# Designing a minibinder for a FecR domain protein

The target is a FecR protein domain-containing protein from Roseobacteraceae.

Target sequence: MSLKQAIAIVVMTTMPSVVTAQAVGEALDVEQTATITRDGQENALQQGQSINLGDVIRTGSSGQVQLRFRDETKIAIGSSSELVIETILFDSSDTASNFTVNAVQGAFRFFSGNSDKSAYAIRTPNATMGIRGTVFDFTVSP

Starting minibinder: DDSDITVSISWKKEGKKLSASADLTILGTKIKGTLYSDDENSTDPVDVFANGRTIRIPANAKNQ

Structure prediction before any mutation:
């Protein structure tokens, strides 16, 4: 009868927490041609696709996109347009303390959602617009 | 200088619905926008921040 003492070596490895960016919105409706650029990779935008910070949405001459965000903000993107999802900081409720997009070019309709109206900003090449209303239609021609 | 920013604003009222339209040229960028409100007493403006200035576009012509 042999007695062997098993020494259990517990390796306590501190695994780094992987923080995955949560989607800030989704594409509700897509009419091609419409693309999304993420991490330098451009692909066709798909209906139902999650939208993340840093995404660039572009539409061709026939393209149209409707986005919905977690605070129920909607952005309609017309043809020949480019929109960058810059900064959207949601708190513990589905409201944002900062909701900033960059409308580089094209035609847009902005439907403000459930966040404080002071949270919404639309950047353009030479101006930033603070939106305090319910619906704002605009075009940007750089 | 006067060539940096140009602003043209118009307002429209249809019943209780208001809209404020602006045609802006800001350092060569052209922005045309329309803000809609369904309350004739709305004070919800669009504030445009450009070239160190703030331009307020009121929703209601009474507040211009």

All structures and changes in binding described here come from computation, and none has been measured.

## 1. Thr43Asp

Thr43Asp leaves predicted binding about the same. Neither side chain makes steady contact with the target from this binder loop. Nearby, the binder's Pro45 loses its contacts with target Arg132, and its Val46 leaves target Phe136, at no apparent cost. The starting design stays.

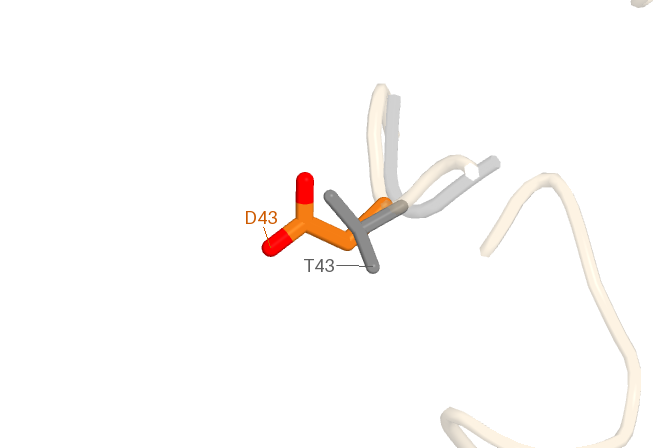
Thr43Asp, with the old side chain gray and the new one orange; target residues, blue when shown, are too distant to appear. In every panel, a dashed line is a polar contact in that particular model; the discussion ignores those that don't recur across predictions.

## 2. Ile26Trp

Ile26Trp makes a far poorer predicted binder. On the binder's second strand, isoleucine rests against target Asn126 and Ala127, and its backbone hydrogen-bonds to Asn126. With tryptophan, the binder cannot be placed reliably, which suggests the double ring is too bulky here.

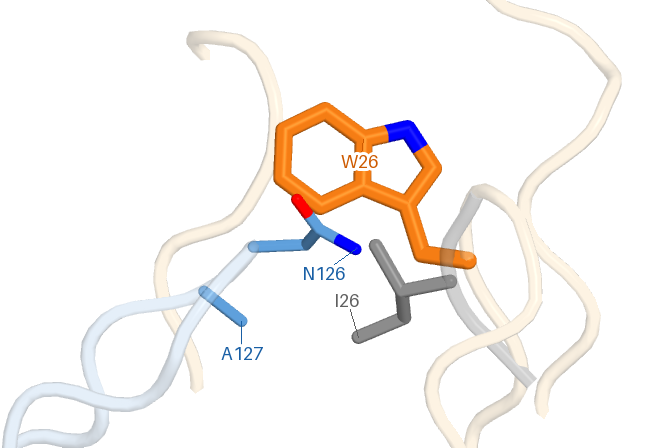
Ile26Trp beside target Asn126 and Ala127.

## 3. Thr29Met

With Thr29Met, the design is neither a better nor a poorer predicted binder. This third-strand threonine hydrogen-bonds to target Asn126 and touches Pro142. Methionine lies against target Pro125 and Val140 instead, while binder Ile26 slips off target Ala127. New nonpolar contacts may offset the lost ones. Threonine stays.

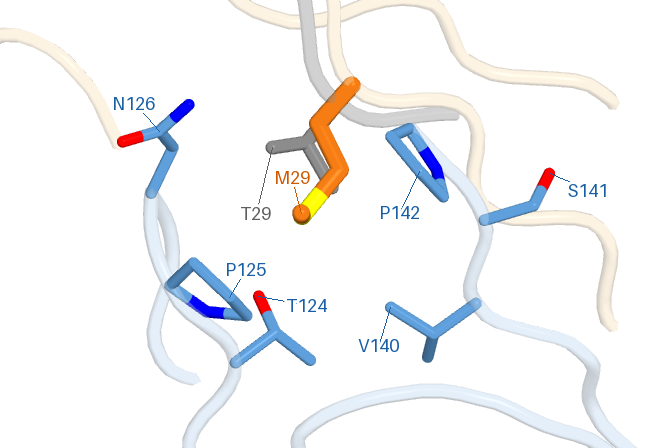
Thr29Met among target residues including Pro125, Asn126, Val140 and Pro142.

## 4. Asn63Tyr

Asn63Tyr gives a better predicted binder, which becomes the best design so far. The position lies in a loop near the binder's C-terminus, where neither residue steadily touches the target, so the contacts do not explain the gain.

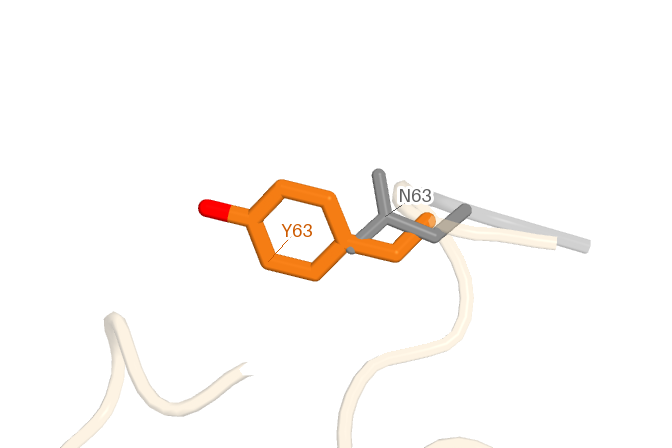
Asn63Tyr, with no target residue near enough to show.

## 5. Leu27Ile

The Leu27Ile variant is a much poorer predicted binder than the best design so far. This loop leucine meets target Asn126 through packing and a backbone hydrogen bond, whereas isoleucine yields no dependable model of the complex. The two are equal in size, so branching closer to the backbone may be the problem.

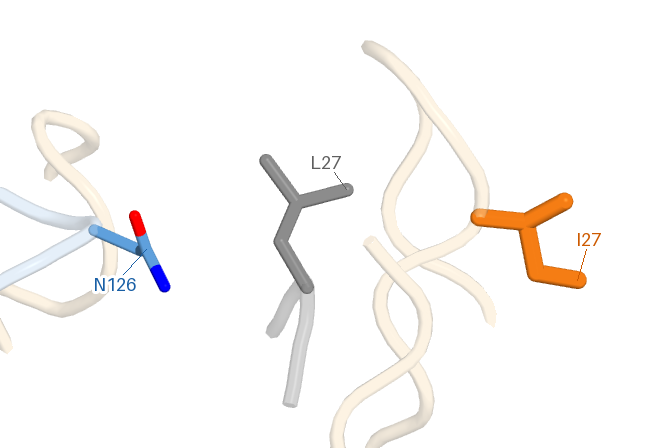
Leu27Ile, overlaid on the earlier design's pose, beside target Asn126.

## 6. Gly33Val

Predicted binding hardly moves with Gly33Val, and glycine stays. From the third strand, glycine only grazes target Phe136, Asp137 and Phe138; valine does likewise and also brushes Met129. Binder Val46 gains contact with target Met129, while binder Tyr36 loses its hold on target Val135 and binder Asp44 stops packing against target Lys117. These shifts may cancel out.

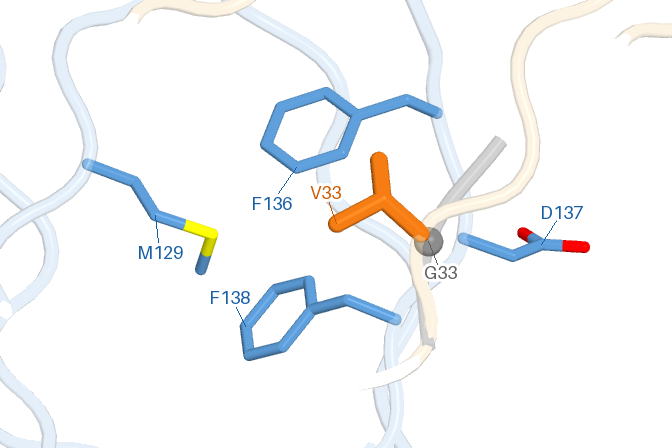
Gly33Val facing target Met129, Phe136, Asp137 and Phe138.

## 7. Thr29Ile

Thr29Ile produces a far poorer predicted binder. In the best design so far, threonine touches target Pro125 and Pro142 and hydrogen-bonds to Asn126; with isoleucine, the binder's placement becomes uncertain. Losing that bond seems an incomplete explanation, since methionine was tolerated without it. Perhaps flexible methionine can reach other contacts that stiffer isoleucine cannot.

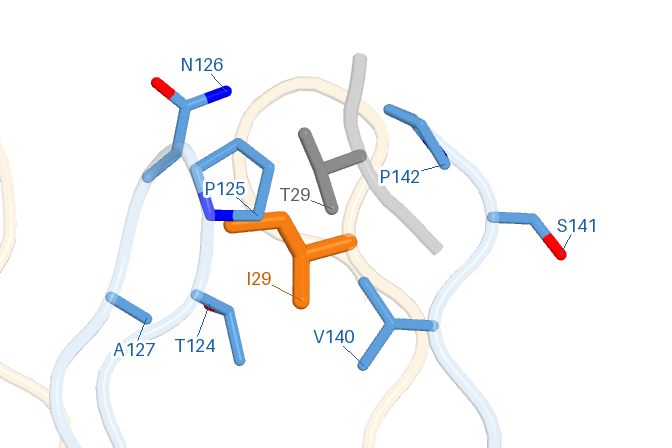
Thr29Ile, overlaid on the earlier design's pose, near target Pro125, Asn126 and Pro142.

## 8. Val48Ala

Val48Ala leaves the design a much poorer predicted binder. Valine, on the binder's fourth strand, sits against target Met129, and the alanine variant finds no convincing fit. A lone methyl group is probably too short to maintain this hydrophobic contact.

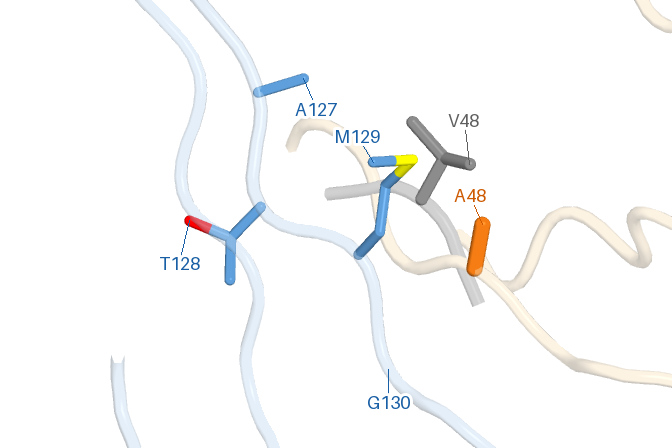
Val48Ala opposite target Ala127, Thr128, Met129 and Gly130.

## 9. Thr34Tyr

Thr34Tyr is a poorer predicted binder. Both residues pair the third strand's backbone with that of target Asp137, and the ring adds no contact. Binder Tyr36 loses its backbone bond to target Val135, and binder Asp44 shifts its packing from target Lys117 to Gly133. The cost may come from disturbed strand pairing.

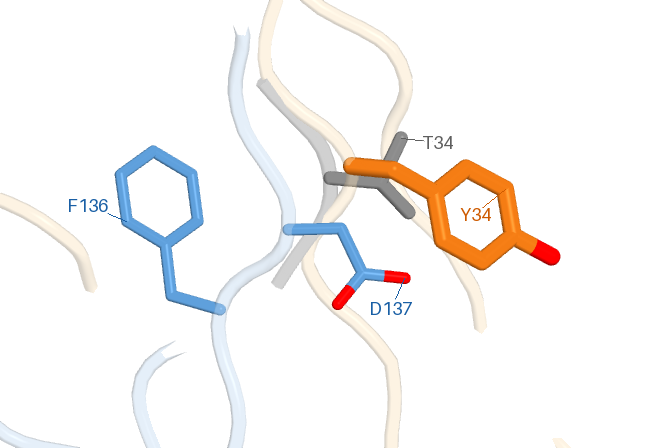
Thr34Tyr alongside target Phe136 and Asp137.

## 10. Ser21Thr

With Ser21Thr, the design is a better predicted binder, and the substitution is carried forward alongside Asn63Tyr. Neither residue at this second-strand position holds a target contact, and binder Leu35 loses its packing against target Phe136. Threonine's preference for strands might steady the fold, but the contacts offer no explanation.

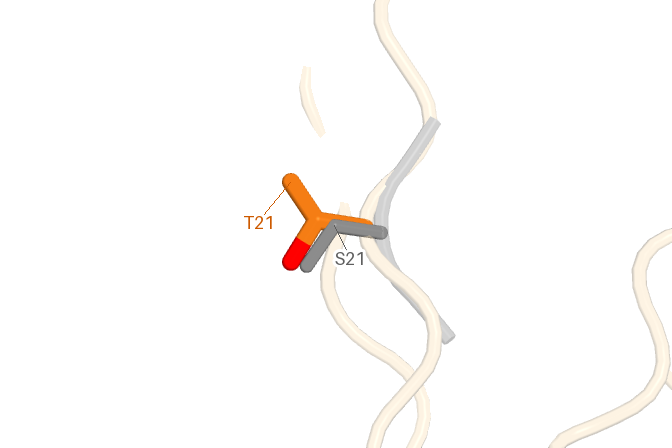
Ser21Thr, with no target residue close enough to draw.

## 11. Ala50His

Ala50His results in a poorer predicted binder. The fourth-strand alanine nestles against target Ala127, while histidine instead hydrogen-bonds to the backbone of target Asn126. Binder Ile26 also loses touch with Ala127, although binder Thr29 and Leu35 gain contacts. A snug nonpolar fit around Ala127 seems worth more than the new bond.

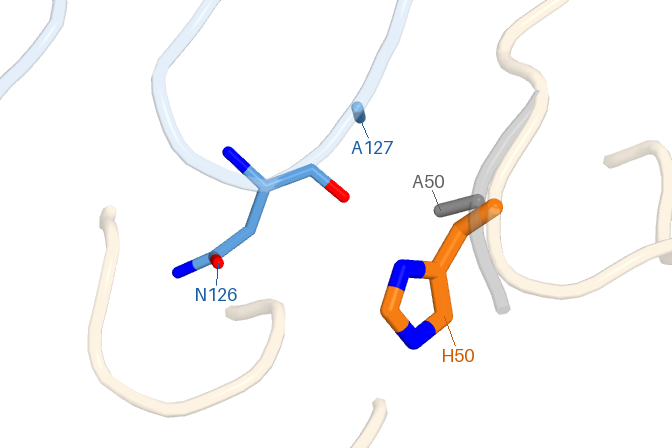
Ala50His next to target Asn126 and Ala127.

## 12. Tyr36Phe

The design with Tyr36Phe is a far poorer predicted binder. Phenylalanine keeps this third-strand position's backbone bond to target Val135 and its packing against Val135 and Asp137. Without the hydroxyl, though, the hydrogen bond to Asp137 disappears, which is the likely cause. Binder Arg56 also comes close to target Arg132, possibly adding repulsion.

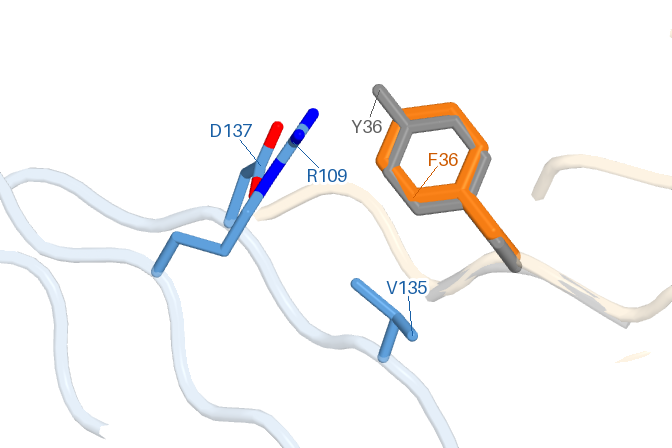
Tyr36Phe with target Arg109, Val135 and Asp137.

## 13. Leu35Tyr

Leu35Tyr yields a much poorer predicted binder. In the best design so far, this third-strand leucine only skims target Gly133, Val135 and Phe136. Tyrosine presses against Phe136, binder Ile31 gains contact with target Met129, and binder Ile26 leaves target Ala127. These changes do not clearly account for so large a drop.

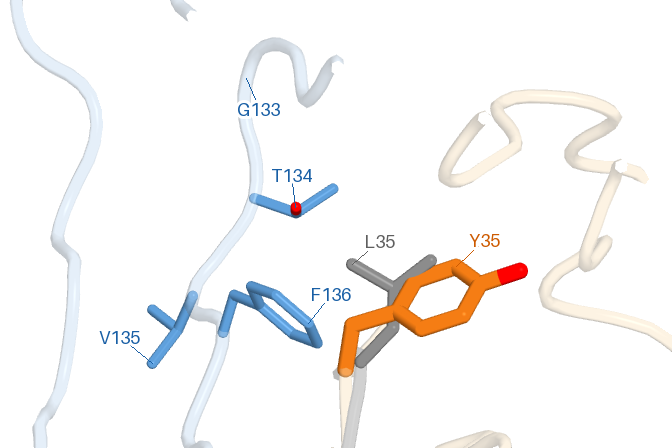
Leu35Tyr near target Gly133, Thr134, Val135 and Phe136.

## 14. Asp44Asn

Asp44Asn makes the design a poorer predicted binder. From a binder loop, aspartate forms a salt bridge with target Lys117 and lies against both it and Arg132. Asparagine touches target Gly133 instead. It is similar in shape but neutral, so the lost charge probably outweighs new packing by binder Leu35 and Val46.

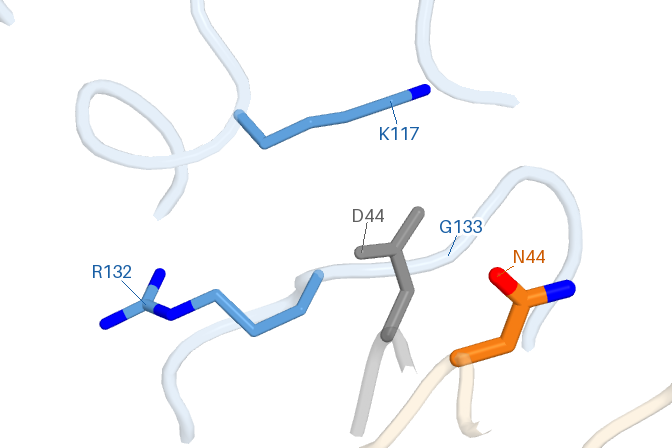
Asp44Asn with target Lys117, Arg132 and Gly133.

## 15. Lys32Trp

Lys32Trp is about as good a predicted binder as the best design so far, and is not kept. Both residues join the third strand to target Thr139 through the backbone alone, which may be why such different side chains serve equally. Elsewhere, binder Leu35 regains contact with target Phe136.

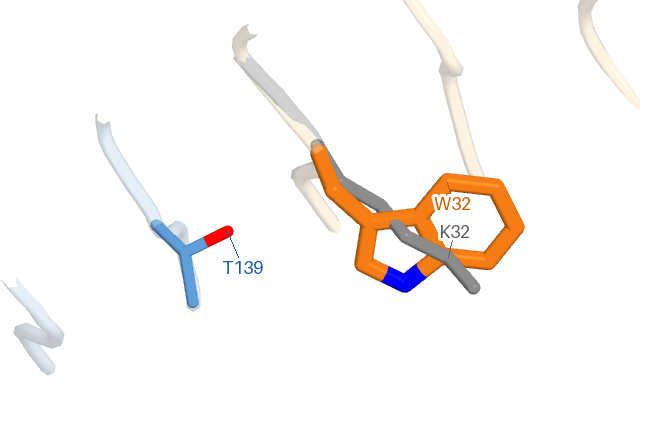
Lys32Trp across from target Thr139.

## 16. Gly33Lys

Gly33Lys gives a far poorer predicted binder. Glycine lies in light contact with target Phe136, Asp137 and Phe138, but with lysine no reliable bound arrangement emerges. Valine was tolerated, so there seems to be room for a compact nonpolar group, though not for a long, charged one.

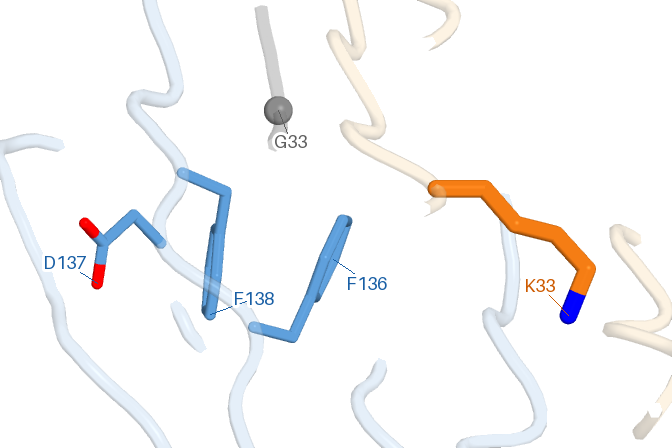
Gly33Lys, overlaid on the earlier design's pose, by target Phe136, Asp137 and Phe138.

## 17. Pro45Tyr

Pro45Tyr makes a far better predicted binder and is kept. Like proline, this fourth-strand tyrosine pairs with the backbone of target Arg132 and rests against that residue, but it also forms another hydrogen bond to it. Binder Leu35 settles against target Phe136, and binder Asp44 moves its packing from target Lys117 to Gly133 while keeping the salt bridge. Tyrosine's broad ring and polar tip suit arginine, which plausibly explains the gain.

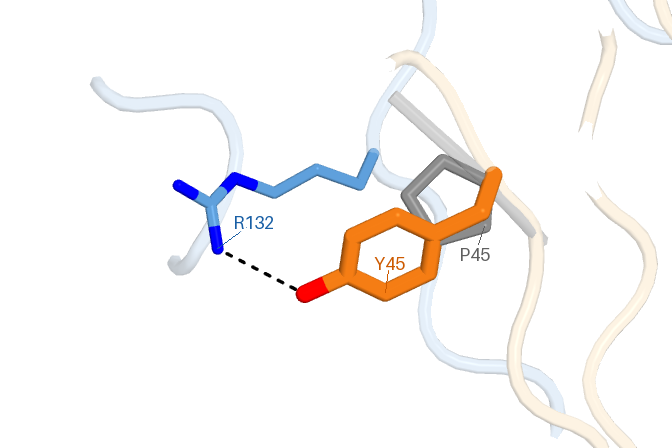
Pro45Tyr beside target Arg132.

## The final design

The best design overall is Ser21Thr+Pro45Tyr+Asn63Tyr, combining steps 4, 10 and 17. It is a far better predicted binder than the start, with a confidently modelled interface.

Final sequence: DDSDITVSISWKKEGKKLSATADLTILGTKIKGTLYSDDENSTDYVDVFANGRTIRIPANAKYQ

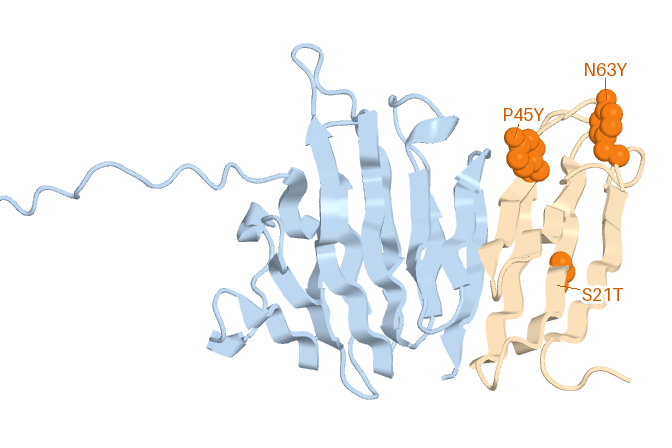
The final complex, with the target pale blue, the binder pale orange and the side chains changed from the start as orange spheres.

## What this target wants from a binder

The predictions favor two binder strands that pair with the target's backbone. Binder positions 30, 32, 34 and 36 bond to target Ser141, Thr139, Asp137 and Val135, while positions 45, 47 and 49 bond to target Arg132, Gly130 and Thr128.

On that frame, they favor matched polar side chains: tyrosine at 36 for target Asp137, a negative charge at 44 for target Lys117, and tyrosine at 45 for target Arg132. Nonpolar shape matters too, with binder Ile26 and Leu27 against target Asn126, Val48 against target Met129, and a small Ala50 against target Ala127. Binder Thr21 and Tyr63 help without steady target contact, for reasons that remain unclear.

Within the binder, the models tolerate methionine at 29, tryptophan at 32 and valine at 33. They argue against large rings at 26, 34, 35 and 50, isoleucine at 27 or 29, and lysine at 33, and against shrinking Val48, neutralizing Asp44 or removing the hydroxyl of Tyr36.